Minibinder substitutions against prostaglandin E synthase 2

The target was prostaglandin E synthase 2 from Prymnesiophyceae, possibly a single domain of it. Its binding site was a largely hydrophobic helical surface bordered by loops and several basic residues. All structures were models, and the binding outcomes were predicted from them rather than measured.

Target sequence: MFRRLRTPLLASGGLLAAGALDRALAPKLRAPLTTAAAAGTVGSVLIYQYEICPFCNKVKALLDLYRVPYETTEVNPLTKGEIKAWSGGYRKVPIAKLGDEQVNDSGVISQALLDRMGTAGVLDAKQLAEFRSPKALEWAKWSDEKFAVLLFPNITRSFSESYQAFGYVMSVPHFSMLDKVSNQIIGSFFMWMAQGKIKKKYGIDDERAAVVAGINHWLNEGVGSKPFAGGKQPNFADVCVFGCLKAIDRTDAYKEIMAETAIKPWYDRVEALVQPGNACTSRQ

Starting binder, 88 residues: MKHMSESERKFYRDLFDNVDKLADELGLSPEATLLFKRGVTKYADEFFEILANSHHHHHHHGFDLLDYFLDFILANFWMEALDDFDFD

Computed backbone of the complex, before any changes:
Amino acid sequence: MFRRLRTPLLASGGLLAAGALDRALAPKLRAPLTTAAAAGTVGSVLIYQYEICPFCNKVKALLDLYRVPYETTEVNPLTKGEIKAWSGGYRKVPIAKLGDEQVNDSGVISQALLDRMGTAGVLDAKQLAEFRSPKALEWAKWSDEKFAVLLFPNITRSFSESYQAFGYVMSVPHFSMLDKVSNQIIGSFFMWMAQGKIKKKYGIDDERAAVVAGINHWLNEGVGSKPFAGGKQPNFADVCVFGCLKAIDRTDAYKEIMAETAIKPWYDRVEALVQPGNACTSRQ
Amino acid sequence: MKHMSESERKFYRDLFDNVDKLADELGLSPEATLLFKRGVTKYADEFFEILANSHHHHHHHGFDLLDYFLDFILANFWMEALDDFDFD
């Protein structure tokens, strides 16, 4: 958002003169008022995740949108070794540690983060209310319960596609070679076997047609003629739907969906705003 | 070789049939196919250990154990929406 930064010290052409005046009055602060400084006061944020999880990616997109620093720990999907000893029986991702507090569930995590962003001054009360308006929360619920579910059958249609989706594990530094091989081969086998069960459970006949229909619903009813569902700026619904597609952005299914629908212009607008200001500090 | 229930025998038969189908599609050697079966058996054995230690008094009789195993895989290895999405 700053470029939402109003740093007149940078852009004003009077930068040197402003600096000289500040020196004369005392260095007590002419510190620029920036969203980045306020974002740094949210407190420590650690996200236990899968790289391909839509719910993890919406939380990361929220943090990236407001430049809140965070770290991630990749969780082994087959063993859950990174969380089993302390999670209190909660085996899903994401799990957030906000300071020393464990917060489960991406929706609960997102609301807790938004509350902390409000307290830190990243967003004022009006901005928070607009960001998580009743309509935004309704679309976020649709994203979690309808849209995100459609992605799994689209990336698990064949063993080859499942293998591609699990390929991200090869880049996880703390996974052993056994972890990497077992997830990419055996994990992919189990998810390939489970694809039909997911389709039956959720009444999905043609998974590509269903996700295309979901995207058209989002574009026509959520975004409309606006740049974002939130209007001139994204709201929480934009973040949620973006996170779903971001989760699968390395797959052939993603490339095909982007080519087969009109979603790419909206997606690119959100992506431009969420460019990772703090991703360079992700845990490896 | 070990005493297994009929349901447990069906579970492994169906699981290994799926490995064989994939192995044929991929052109795996018999040796690679056996290694694959050993790998998936490890996770199946873990499932049965968890099931045996459960306070859940549900009998295996009448269950498709492979179907239940896939529910376990989806609900316990993956993400929040997959076990909470009941078409409500």

Each design was compared with its parent, the best binder up to that point. Substitutions always refer to the binder.

Design 1, V40S+L82W, scored far below the starting binder. V40, in helix 2, had rested against target I186, F189 and F190, and L82, in helix 3, against target F152. The variant could not be placed reliably, so a polar serine among hydrophobic residues and an oversized tryptophan both remained possible causes.

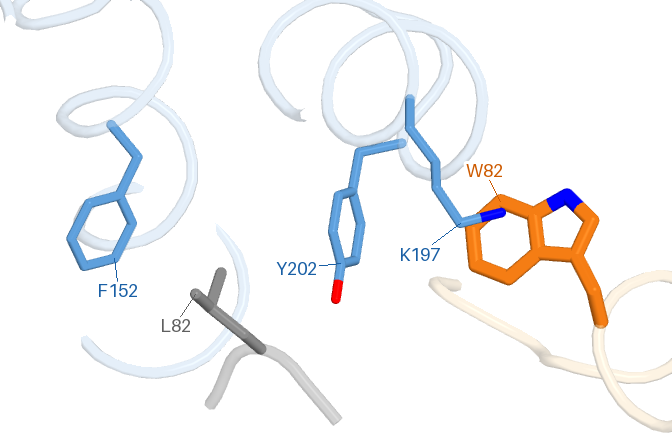
L82W overlaid on the parent's pose near target F152, K197 and Y202, with the old side chain gray, the new one orange and target residues blue. Dashes in these pictures mark polar contacts in a single prediction; the text follows the consensus of the predictions, so the two can differ.

Design 2, E80Y+L82M, left predicted binding about the same. In helix 3, E80 had touched target F55 and hydrogen-bonded to S106, but lay near the target's like-charged D105. Tyrosine found no lasting contact, and M82 only grazed target K201 and Y202. Relief of charge repulsion may have offset the losses.

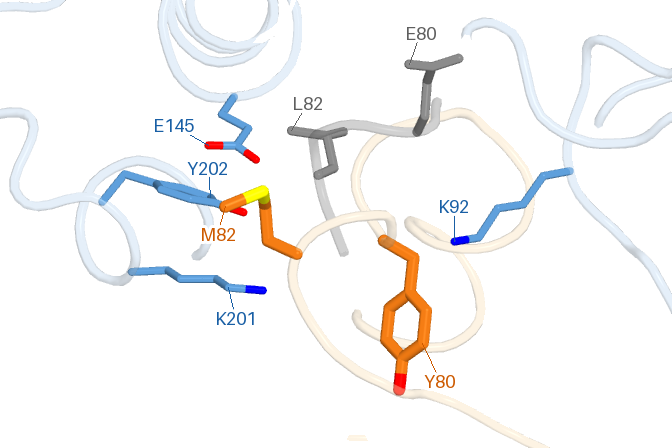
E80Y+L82M near target K92, E145, K201 and Y202, with the parent overlaid on the new pose.

Design 3, K2R+F85Y, scored level with the parent. Neither loop position had held a stable contact, and R2 gained none. Binder Y85 and D84 now reached target K201, with no evident benefit.

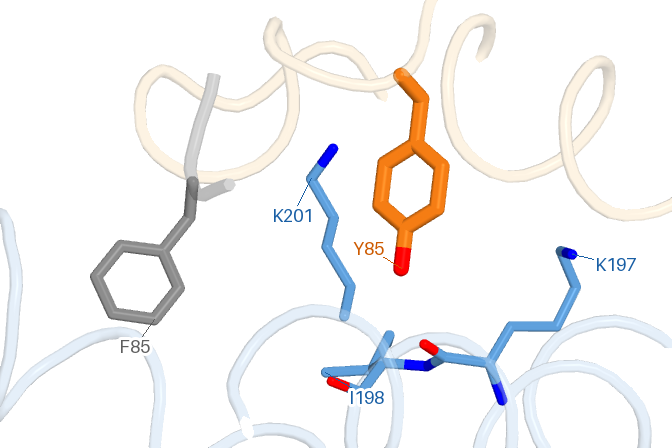
F85Y near target K197, I198 and K201, with the parent overlaid on the new pose.

Design 4, M79G+D88N, was predicted to boost binding and became the parent. M79, in helix 3, had lain against target C53, F55 and F152, whereas glycine only brushed target K92. Loop position 88 stayed free of the target. Binder L70, L74 and N76 gained packing against target A194, K197 and K80, respectively, while L74 left target M191. Removing the methionine may have let helix 3 settle better, though neither substitution was tested alone.

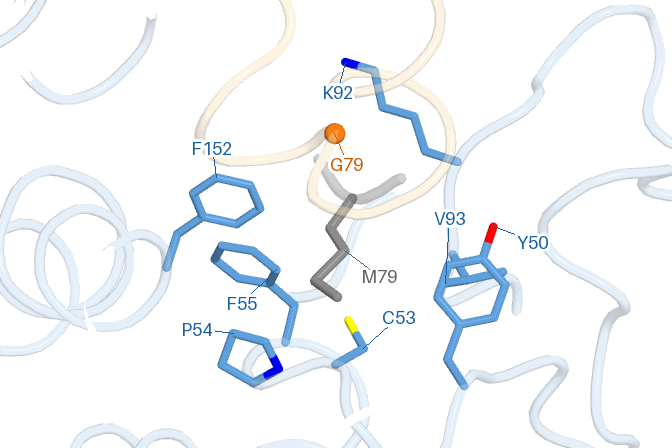
M79G among target Y50, C53, P54, F55, K92, V93 and F152.

Design 5, L15F+F36H+D83E, was much less likely to bind, by the model. In helix 1, L15 had touched target F189 and M193, but phenylalanine met F190 instead. H36, in helix 2, kept the contacts with target I185, I186 and F189, although its more polar ring probably suited them less. Loop residue E83 added a salt bridge to target K201 and a backbone hydrogen bond to Y202, which did not rescue the combination.

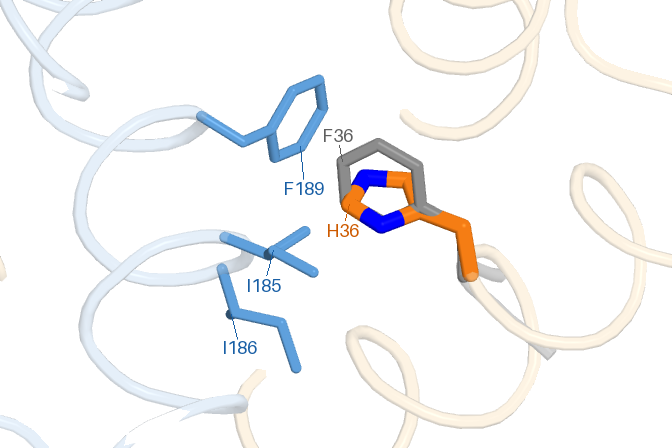
F36H beside target I185, I186 and F189.

Design 6, V40T+L66R, fell far below the parent and gave no dependable bound structure. Threonine brought a hydroxyl to a position that had faced target I186, F189 and F190. Arginine put a charge in helix 3 where leucine had covered target M193. Either could have spoiled a hydrophobic contact.

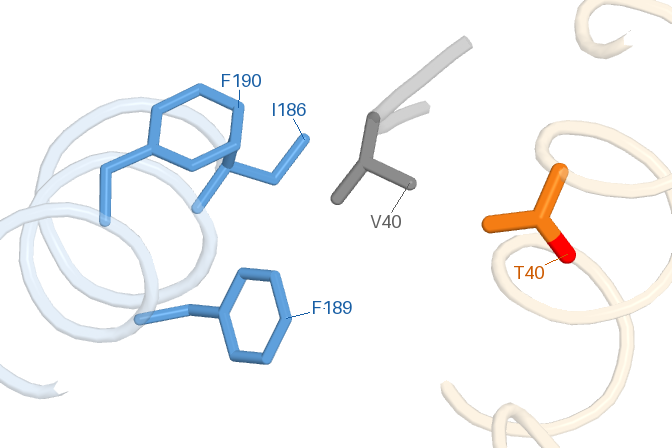
V40T overlaid on the parent's pose beside target I186, F189 and F190.

Design 7, D71A+E80P, made little difference to predicted binding. In helix 3, alanine gave up the salt bridge to target K197. Proline kept contact with target F55 but lost both the hydrogen bonds to S106 and the proximity to D105. Binder N76 also lost hydrogen bonds, while L70 and W78 gained packing on target F190 and A148, respectively, perhaps in compensation.

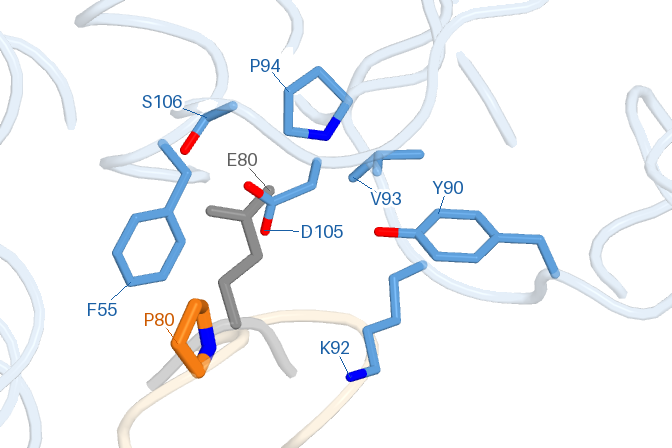
E80P near target F55, K92, D105 and S106.

Design 8, L15F+L66Y+L70F, was predicted to bind much more weakly. F15 added target F190 to its contacts, and F70, in helix 3, added target K197 to M193 and A194. Y66 scarcely reached target M193. Binder D71 lost its bridge to target K197 and L74 left target A194, although salt bridges formed elsewhere. The aromatic rings may have been too bulky for a surface that leucines had fitted.

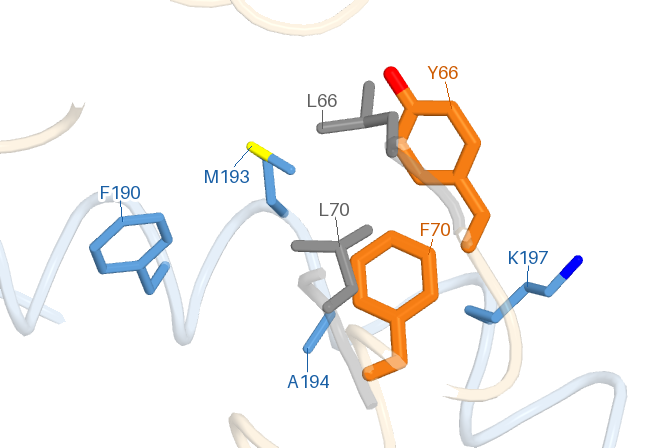
L70F and L66Y beside target F190, M193, A194 and K197.

Design 9, L70F+G79E, was predicted to diminish binding sharply. F70 extended to target F190, and E79 formed a salt bridge with target K201. However, binder L15 and L66 both left target M193, and N76 lost its backbone hydrogen bond to target Y50. Added bulk at either position may have displaced helix 3.

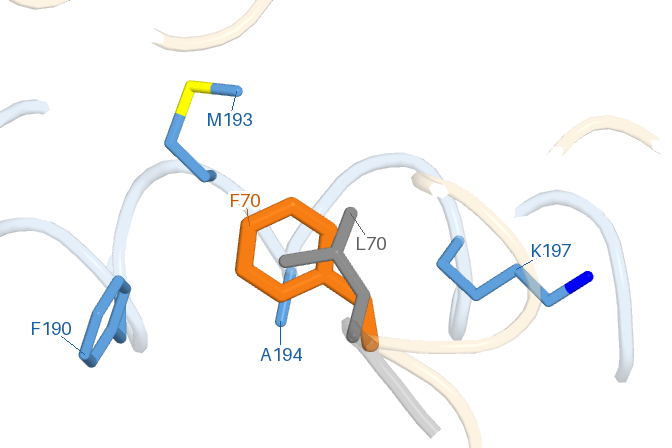
L70F beside target F190, M193, A194 and K197.

Design 10, L26R+N76S+F87Y, scored on a par with the parent. Position 26, in helix 1, traded packing on target F159 for a hydrogen bond to S160. S76, in helix 3, kept the backbone bond to target Y50 but lost the links to K80 and R91. Target R91 instead packed against loop residue Y87 and paired with binder E46, which may have balanced the loss.

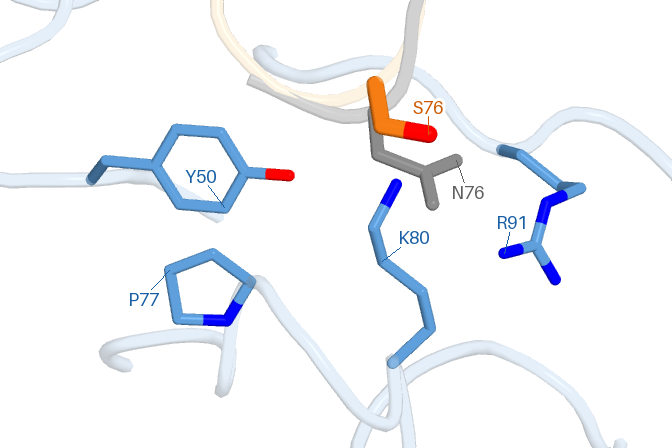
N76S near target Y50, P77, K80 and R91.

Design 11, V40Y+L82W, scored far below the parent. Y40 kept valine's contacts, while W82 retained target V149, I198 and Y202 but lost F152. Binder L15 left target M193, F36 left target F189, and W78 lost its hydrogen bond to the backbone of target A148. The larger side chains may have pushed their neighbours off the surface.

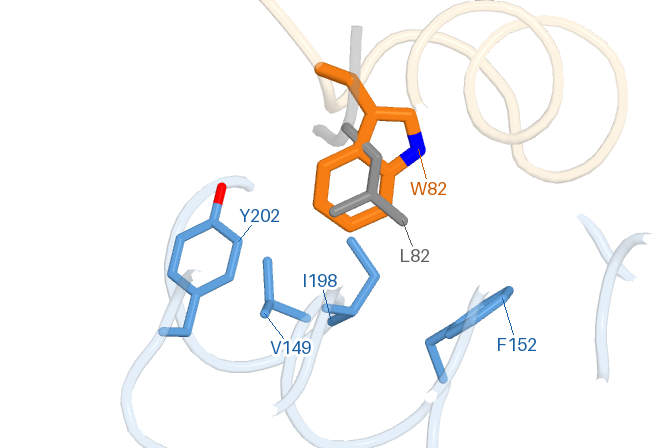
L82W among target V149, F152, I198 and Y202.

Design 12, E46D+F48L+N76D, was predicted to bind more tightly and became the parent. D76 preserved the backbone hydrogen bonds to target Y50 and K80 and formed salt bridges with K80 and R91. In helix 2, E46 had only skimmed the target, and neither D46 nor position 48 held a contact. Binder I50, D71 and F77 gained contacts, while Y43, L66 and L70 lost some. A negative charge between basic residues was the likeliest explanation, though N76D was not tested alone.

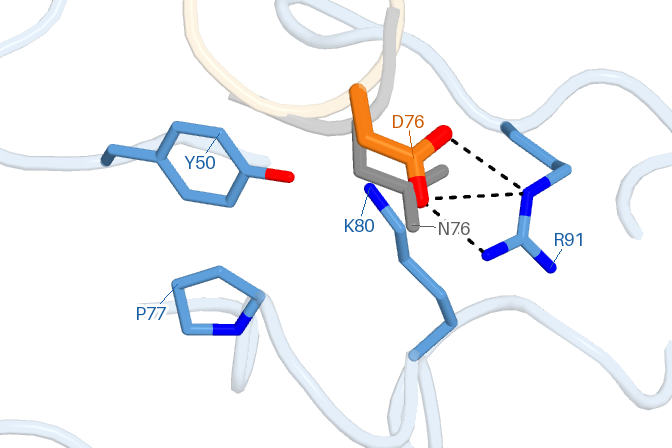
N76D near target Y50, P77, K80 and R91.

Design 13, F69V+L74M, was about as likely to bind as the parent, by the model. In helix 3, V69 no longer reached target F190, while M74 kept target F152, A194 and I198 and lost K197. Binder V40 and Y43 also left target F190, but binder F47 moved onto it, possibly standing in for the missing ring.

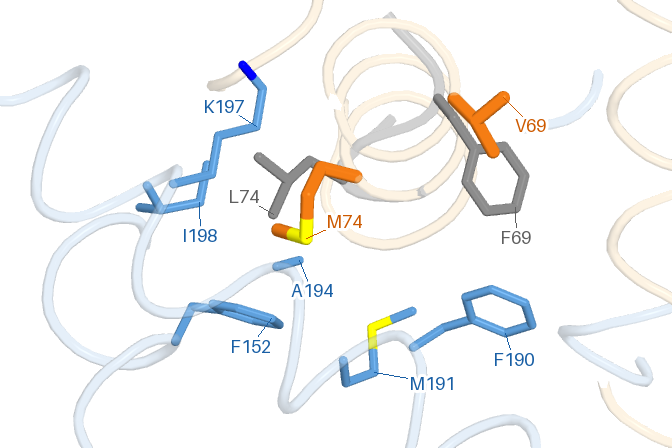
F69V+L74M near target F152, F190, A194, K197 and I198.

Design 14, N18A+D20E, left predicted binding essentially unchanged. In helix 1, alanine kept contact with target F189 and lost M193, suggesting that the latter contact mattered little here. Position 20 engaged the target with neither acid.

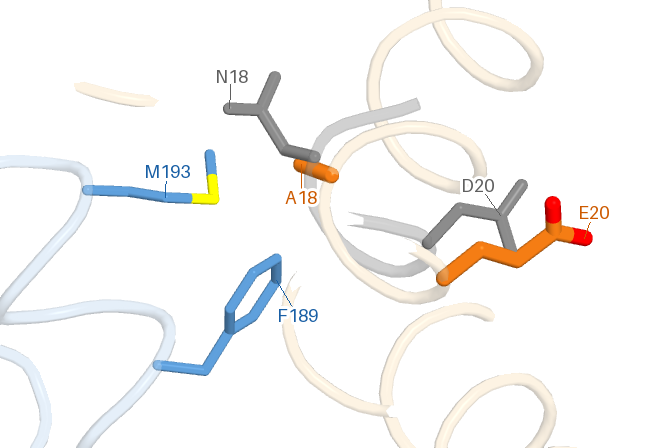
N18A+D20E with target F189 and M193.

Design 15, L22N+G62A, was predicted to weaken binding greatly, and the variant had no trustworthy placement. L22, in helix 1, had packed against target F159 and F189, a poor setting for a polar amide. Loop residue G62 had no stable target contact, but an effect of alanine on the loop's shape could not be excluded.

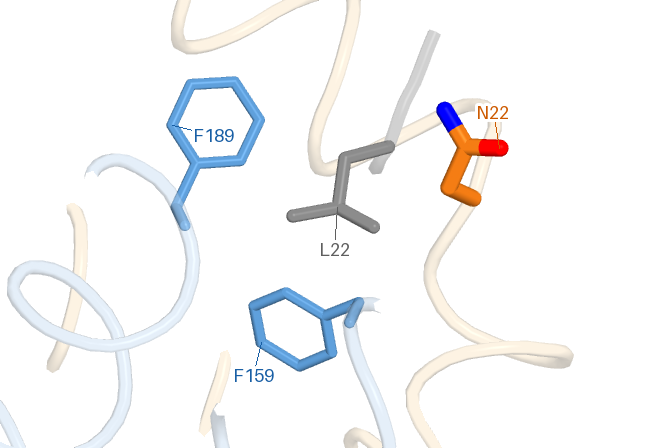
L22N beside target F159 and F189.

The best binder was design 12, which carried E46D+F48L+N76D+M79G+D88N relative to the start. It scored above the starting binder, and its interface was modelled with confidence.

Final sequence: MKHMSESERKFYRDLFDNVDKLADELGLSPEATLLFKRGVTKYADDFLEILANSHHHHHHHGFDLLDYFLDFILADFWGEALDDFDFN

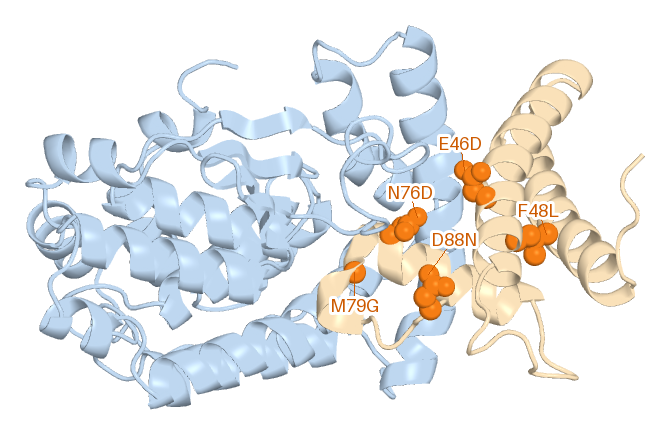
The whole final complex, with the target pale blue, the binder pale orange and side chains that differ from the start as orange spheres.

Overall, the predictions favored a closely fitted hydrophobic face over target F159, I186, F189, F190 and M193, with leucines at binder positions 15, 22, 66 and 70, phenylalanine at 36 and valine at 40. Binder L74, F77, W78 and L82 extended this face across the region around target F152 and I198. The favored combinations included glycine at 79 and aspartate at 76, the latter facing target K80 and R91. Binder positions 18, 26, 69, 71, 74 and 80 tolerated the replacements tried.

The predictions disfavored designs with more polar residues at 22, 36, 40 or 66, or with aromatic residues at 15, 40, 66, 70 or 82, although these substitutions always came with others. Extra salt bridges did not appear to make up for disturbed hydrophobic packing.